The surface this nanobody covers is made of helices and neighbouring strands, with mostly hydrophobic side chains and a few charged ones. It belongs to a RelE/ParE family toxin from a type II toxin-antitoxin system in a Deltaproteobacteria bacterium. Every structure and binding outcome here comes from computation, with nothing measured at the bench.

Target: MRRYVLGPHFVRDFRALEALMSPADMETFDALLAAIVRDPESPQRVPSFYDPIRPSWLRRADPFLVHYAFNAERDEVAFLNLFRRR

Starting nanobody: QVQLQESGGGLVQAGGSLRLSCAASGSILLITIMGWYRQAPGKQRELVAAISSSGTTKYANSVKGRFTISRDNAANTVYLQMNSLKPEDTAVYYCNVRAYTTEALASYYWGQGTQVTVSS

Backbone model:
Amino acid sequence: MRRYVLGPHFVRDFRALEALMSPADMETFDALLAAIVRDPESPQRVPSFYDPIRPSWLRRADPFLVHYAFNAERDEVAFLNLFRRR
Amino acid sequence: QVQLQESGGGLVQAGGSLRLSCAASGSILLITIMGWYRQAPGKQRELVAAISSSGTTKYANSVKGRFTISRDNAANTVYLQMNSLKPEDTAVYYCNVRAYTTEALASYYWGQGTQVTVSS
């Protein structure tokens, strides 16, 4: 499995949103993280433009939007932020 | 790899109290759910209580009002305060966590168990 890390803002975002997650939401969340780790360069990703120098990406599986970076030289995914629509 | 260290079990008279603890250590990135299960001889393992990282709790009907689950996220530790113990609470109590680690996405990990014996 490709290496990954959970950033401190991602962990705080998860803890803030967990109370609102149904069991189906948790399955969607787990699947989205797995999909990013498996294929961080998926054409389904969208540039975040959060930092114009350090590229980062967004992937969506409703109700979740995940902000991440991929270091191709280290083959490592860094999860940066988690958002829930509404 | 996740190691779970359980403590606090033992022998107690009916009506008494015990407090179980379980500390998780290892390559942990995030623990989502922590909980306690129990298994009496000849019976299936059953959920006693669970707690999410945000503090949401769930209890088996047989322990509601008597047992309280809590967790310390900074210490990766879960507790079970068991009051008004009955002989039917006699079982091996197992700690269980759902965690993301450096080696795996969300997986379940189990402790070795701690014996609780309630004498009449």

Residues are numbered sequentially along each chain, without an antibody numbering scheme. All edits are in the binder, and each mutant is compared with the parent sequence, meaning the best design up to that point.

Q: What does S54N do in CDR2?

A: It comes out behind in the prediction. The binder's S54 has a backbone hydrogen bond with target E18. Asparagine preserves that bond and also touches target A19, so the contacts offer no clear reason for the setback.

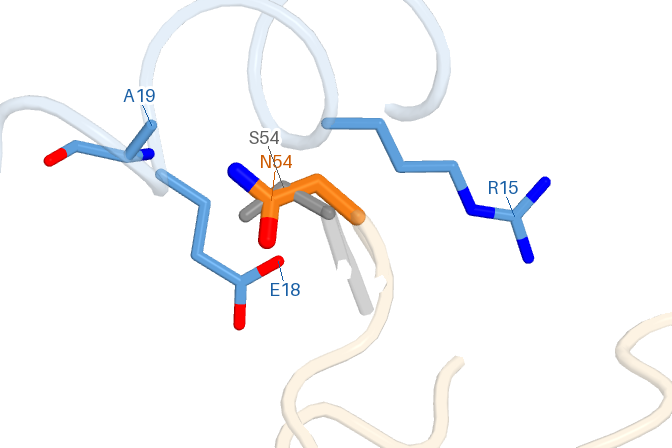
S54N near target R15, E18 and A19, with the old side chain in gray, the new one in orange and target residues in blue. Only one of the repeated predictions is pictured each time, with dashes for its possible hydrogen bonds; some don't hold up in repeat predictions, and the text doesn't count them.

Q: How does A106V fare in CDR3?

A: Predicted affinity is about unchanged, and the parent sequence stays. Alanine only grazes target D30, while valine rests against it. Next door, binder L105 gains target L33 and loses target M1. A hydrophobic group probably has little to gain from an aspartate.

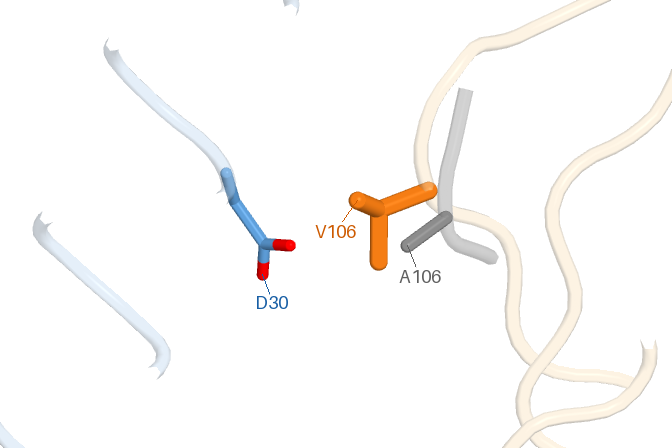
A106V beside target D30.

Q: What happens with L30I in CDR1?

A: It is predicted to weaken binding. Leucine and isoleucine both lie against target L6 and F14, so no lost partner explains the result. Isoleucine branches closer to the backbone, which may suit this spot less well.

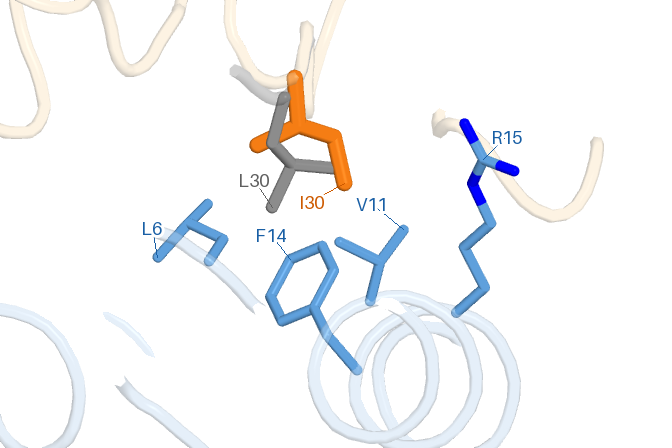
L30I with target L6, V11, F14 and R15.

Q: What about S53D in CDR2?

A: Predicted affinity decreases. Serine hydrogen bonds to target E18 through both side chain and backbone. Aspartate keeps the backbone bond and forms a salt bridge with target R15, and binder S54 gains a hydrogen bond to E18. But the serine hydroxyl has given way to a negative charge close to that glutamate, and the cost likely outweighs the gains.

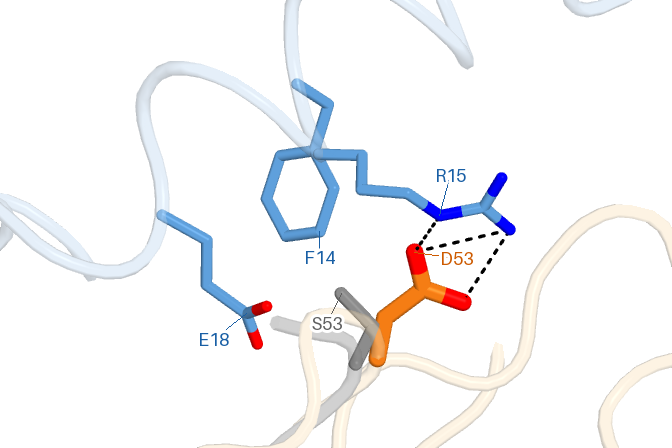
S53D with target F14, R15 and E18.

Q: How do A104T and L105P do together in CDR3?

A: This mutant comes out far behind in the prediction. Threonine retains alanine's backbone hydrogen bond to target Y4. Binder L105 reaches target M1, Y4 and A34, whereas proline touches only M1. Lost hydrophobic contact and proline's restricted backbone are plausible causes, though the two edits cannot be separated.

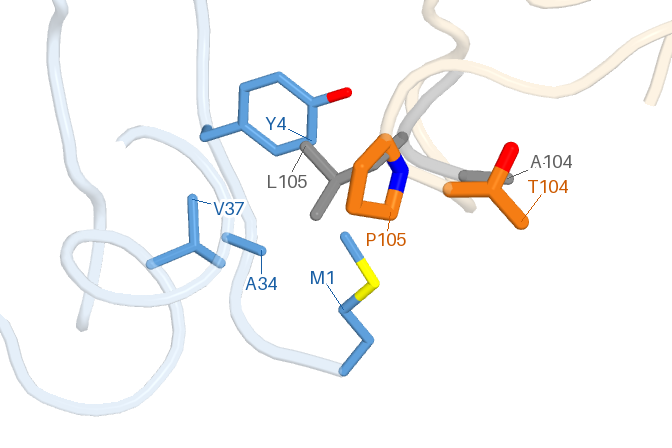
A104T and L105P near target M1, Y4, A34 and V37.

Q: What is the effect of R98L in CDR3?

A: The edit is predicted to weaken binding. Arginine lies along target M26 and forms a salt bridge with target D30. Leucine, shorter and uncharged, makes no lasting contact with the target, which suggests that reach and charge matter here.

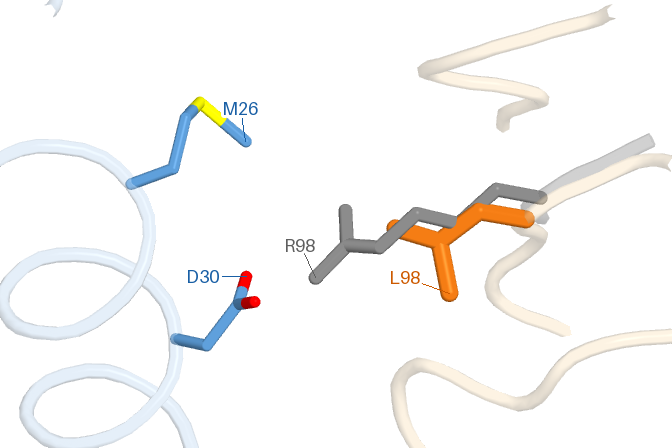
R98L with target M26 and D30.

Q: What comes of pairing S54D in CDR2 with Y100F in CDR3?

A: Predicted affinity increases, and both edits enter the parent sequence. Binder Y100 contacts target Y4, F29 and L33 and hydrogen bonds to target D30. Phenylalanine gives up that bond and F29, keeps Y4 and L33, and adds target L6, a hydrophobic setting that plausibly suits a plain ring. Binder D54 loses the backbone bond to target E18 and only brushes target R15 and A19.

Elsewhere in the binder, L30 gains target V11, I33 forms a backbone hydrogen bond with target E18, and S53 meets target R15, while L29 lets go of target L6 and L105 of target M1. Neither edit can take the credit alone.

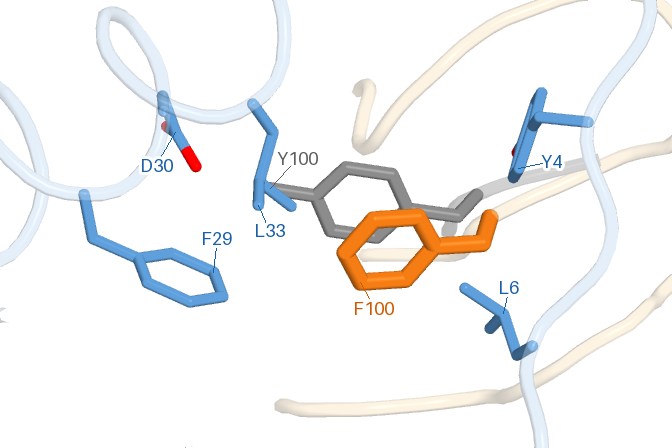
Y100F among target Y4, L6, F29, D30 and L33.

Q: How does S52F fare in CDR2?

A: It comes out ahead in the prediction and is carried forward. Serine already touches target E18 and A19, and phenylalanine has the same partners, while binder I33 gains target M26. The broad ring probably covers more of the alanine and the glutamate's carbon chain.

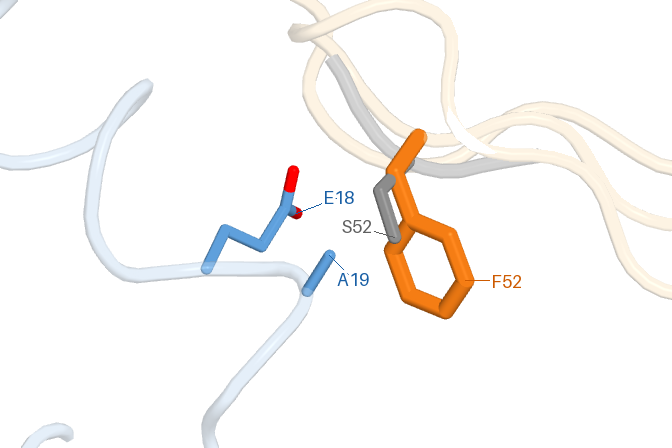
S52F beside target E18 and A19.

Q: What does L30E do in CDR1?

A: The prediction is roughly level, so leucine stays. Glutamate exchanges leucine's contacts with target L6, V11 and F14 for a salt bridge with target R15, and binder I33 loses target M26. The charge pair may offset the lost packing, a compensation that isoleucine could not offer.

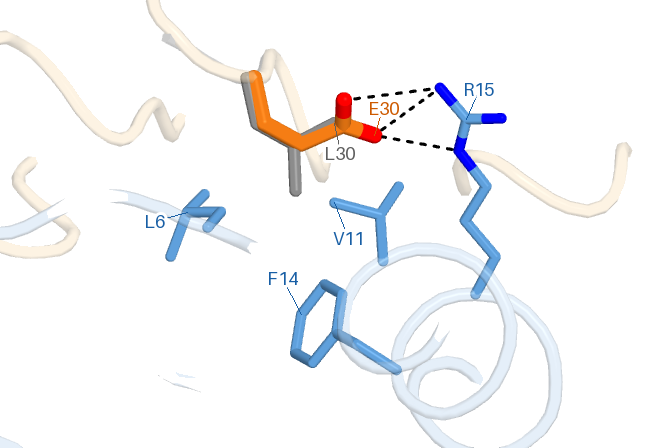
L30E with target L6, V11, F14 and R15.

Q: What happens with L105M in CDR3?

A: Predicted affinity decreases. In the current parent sequence, leucine sits against target Y4, L33, A34 and V37. Methionine keeps these and adds target M1, while binder I33 loses target M26. The contacts leave the cause unclear, but a flexible methionine may fit less snugly than a compact leucine.

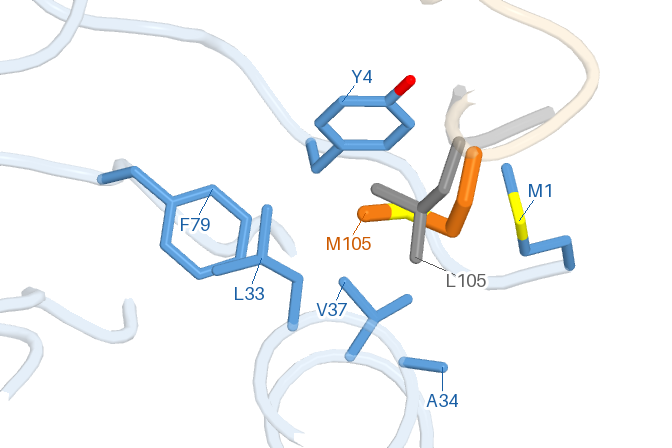
L105M among target M1, Y4, L33, A34, V37 and F79.

Q: What about T32S in CDR1?

A: It is predicted to strengthen binding and joins the parent sequence. Both threonine and serine touch target F14 and hydrogen bond to target E18. The changes lie elsewhere: binder F100 gains target F14, while binder L30 loses target V11 and binder I33 loses target M26. Removing a methyl group may let the two phenylalanine rings meet while preserving the hydroxyl.

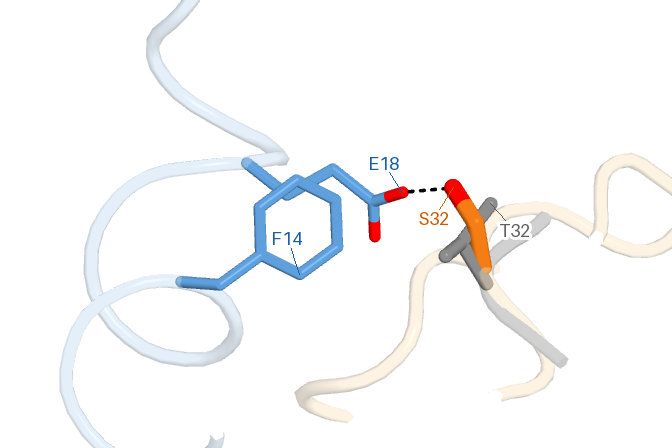
T32S with target F14 and E18.

Q: What is the effect of A104G in CDR3?

A: Predicted binding holds about steady, and alanine is retained. The backbone hydrogen bond to target Y4 survives, as it does with threonine, so it seems not to depend on the side chain. Binder L30 regains target V11, while binder F100 loses target Y4.

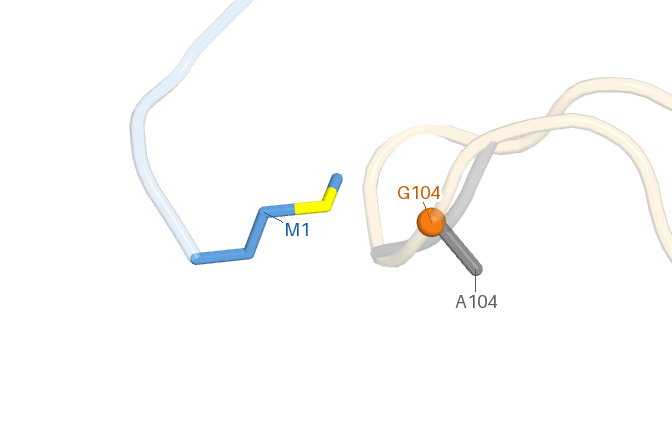
A104G near target M1.

Q: How do F100Y and L105W do together in CDR3?

A: Predicted affinity decreases sharply. Tyrosine restores the hydrogen bond to target D30 and keeps target F14, but abandons phenylalanine's contacts with target Y4, L6 and L33. Tryptophan keeps leucine's partners and adds target M1. The lost ring contacts, tryptophan's bulk or both could be responsible.

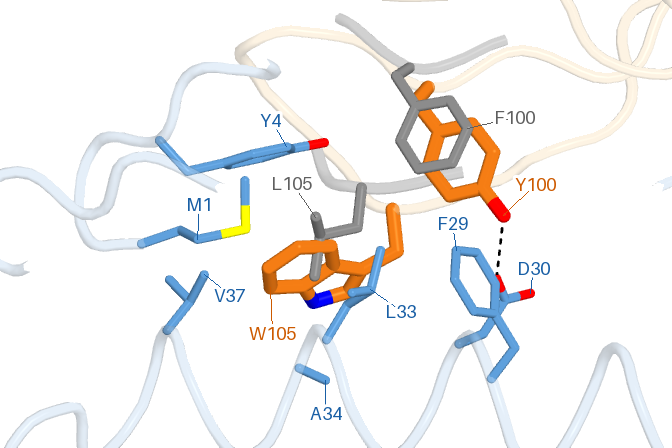
F100Y and L105W with target M1, Y4, F29, D30, L33, A34 and V37.

Q: How does R98Y fare in CDR3?

A: It lands far behind in the prediction. Tyrosine touches target F14, M26 and D30, but replaces arginine's salt bridge to D30 with a hydrogen bond. Binder I33 loses its backbone bond to target E18, and binder D54 ends up near that like-charged glutamate. Binder L30 gains target V11 and binder F100 gains target F29, apparently too little to compensate. As with leucine, the missing positive charge is a likely factor.

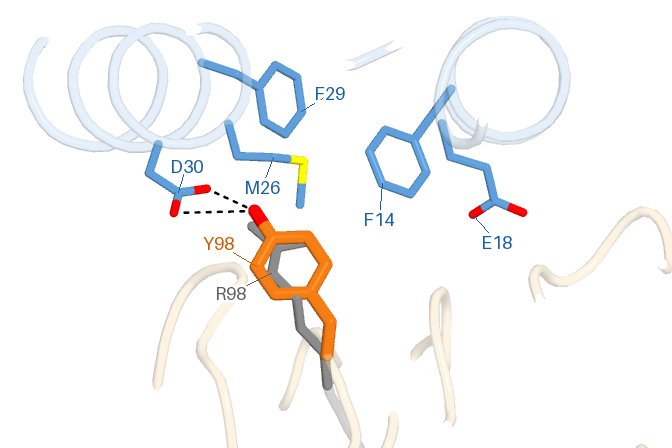
R98Y with target F14, E18, M26, F29 and D30.

Q: What comes of pairing L29P in CDR1 with S53V in CDR2?

A: The pair is predicted to weaken binding. Leucine leans on target Y4, whereas proline finds no stable partner. Valine touches target F14, R15 and E18 and keeps the backbone bond to E18, but lacks serine's side-chain hydrogen bond. Either loss could matter.

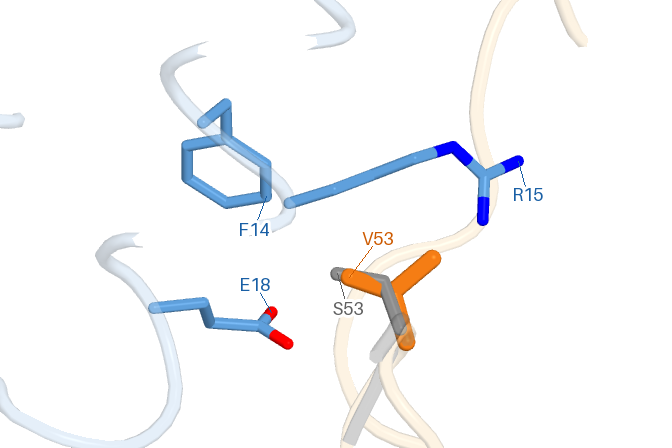
S53V with target F14, R15 and E18.

Q: What does F52K do in CDR2?

A: This mutant comes out behind in the prediction. Phenylalanine covers target E18 and A19. Lysine still touches E18 and hydrogen bonds to the backbone of both, but forms no salt bridge. Meanwhile binder I33 loses its backbone bond to target E18, binder T56 loses target A19, and binder F100 loses target Y4. As the comparison with serine suggests, a broad ring seems to suit this spot better than a polar group.

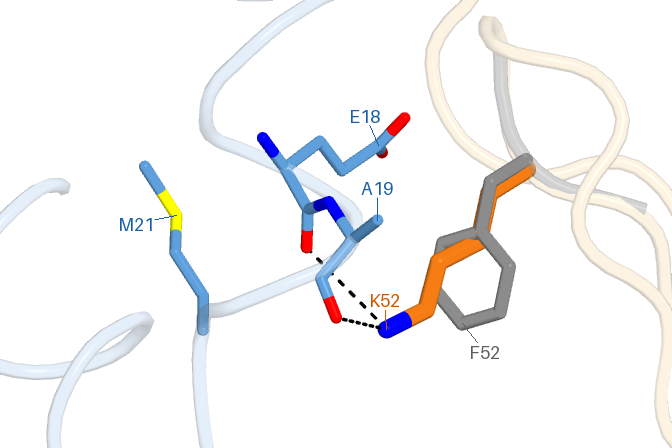
F52K near target E18, A19 and M21.

The best design overall carries T32S, S52F, S54D and Y100F. It comes out far ahead of the start in the prediction, with a confidently modelled interface.

Final nanobody: QVQLQESGGGLVQAGGSLRLSCAASGSILLISIMGWYRQAPGKQRELVAAIFSDGTTKYANSVKGRFTISRDNAANTVYLQMNSLKPEDTAVYYCNVRAFTTEALASYYWGQGTQVTVSS

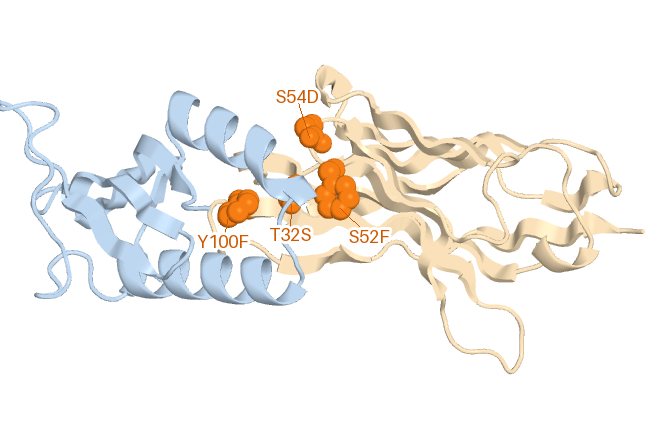
The final complex, with the target in pale blue, the binder in pale orange and side chains that differ from the start as orange spheres.

So what does this target want? On its hydrophobic patch, the predictions favor leucine at binder position 105, against target Y4, L33, A34 and V37, and phenylalanine at binder position 100, against target Y4, L6, F14 and L33, although F100 is only ever compared alongside another edit. Binder L29 and L30 extend that cover, with glutamate a roughly equal alternative at 30. Binder T101 and A104 hold target Y4 through backbone hydrogen bonds.

Around target E18, the predictions favor small hydroxyl side chains at binder positions 32 and 53, a backbone bond from binder I33, and an aromatic ring at binder position 52, which shares target A19 with binder T56. Binder D54 is kept, but its own contribution is unresolved. For target D30, they favor the salt bridge from binder R98.

They argue against removing that arginine, and against asparagine at binder position 54, aspartate at 53, isoleucine at 30, and lysine at 52. Methionine at 105 also fares worse in the models, as do the paired mutants with tryptophan at 105 or proline at 29 or 105. Extra contacts alone are a poor guide here, since several mutants gain them and still lose predicted affinity.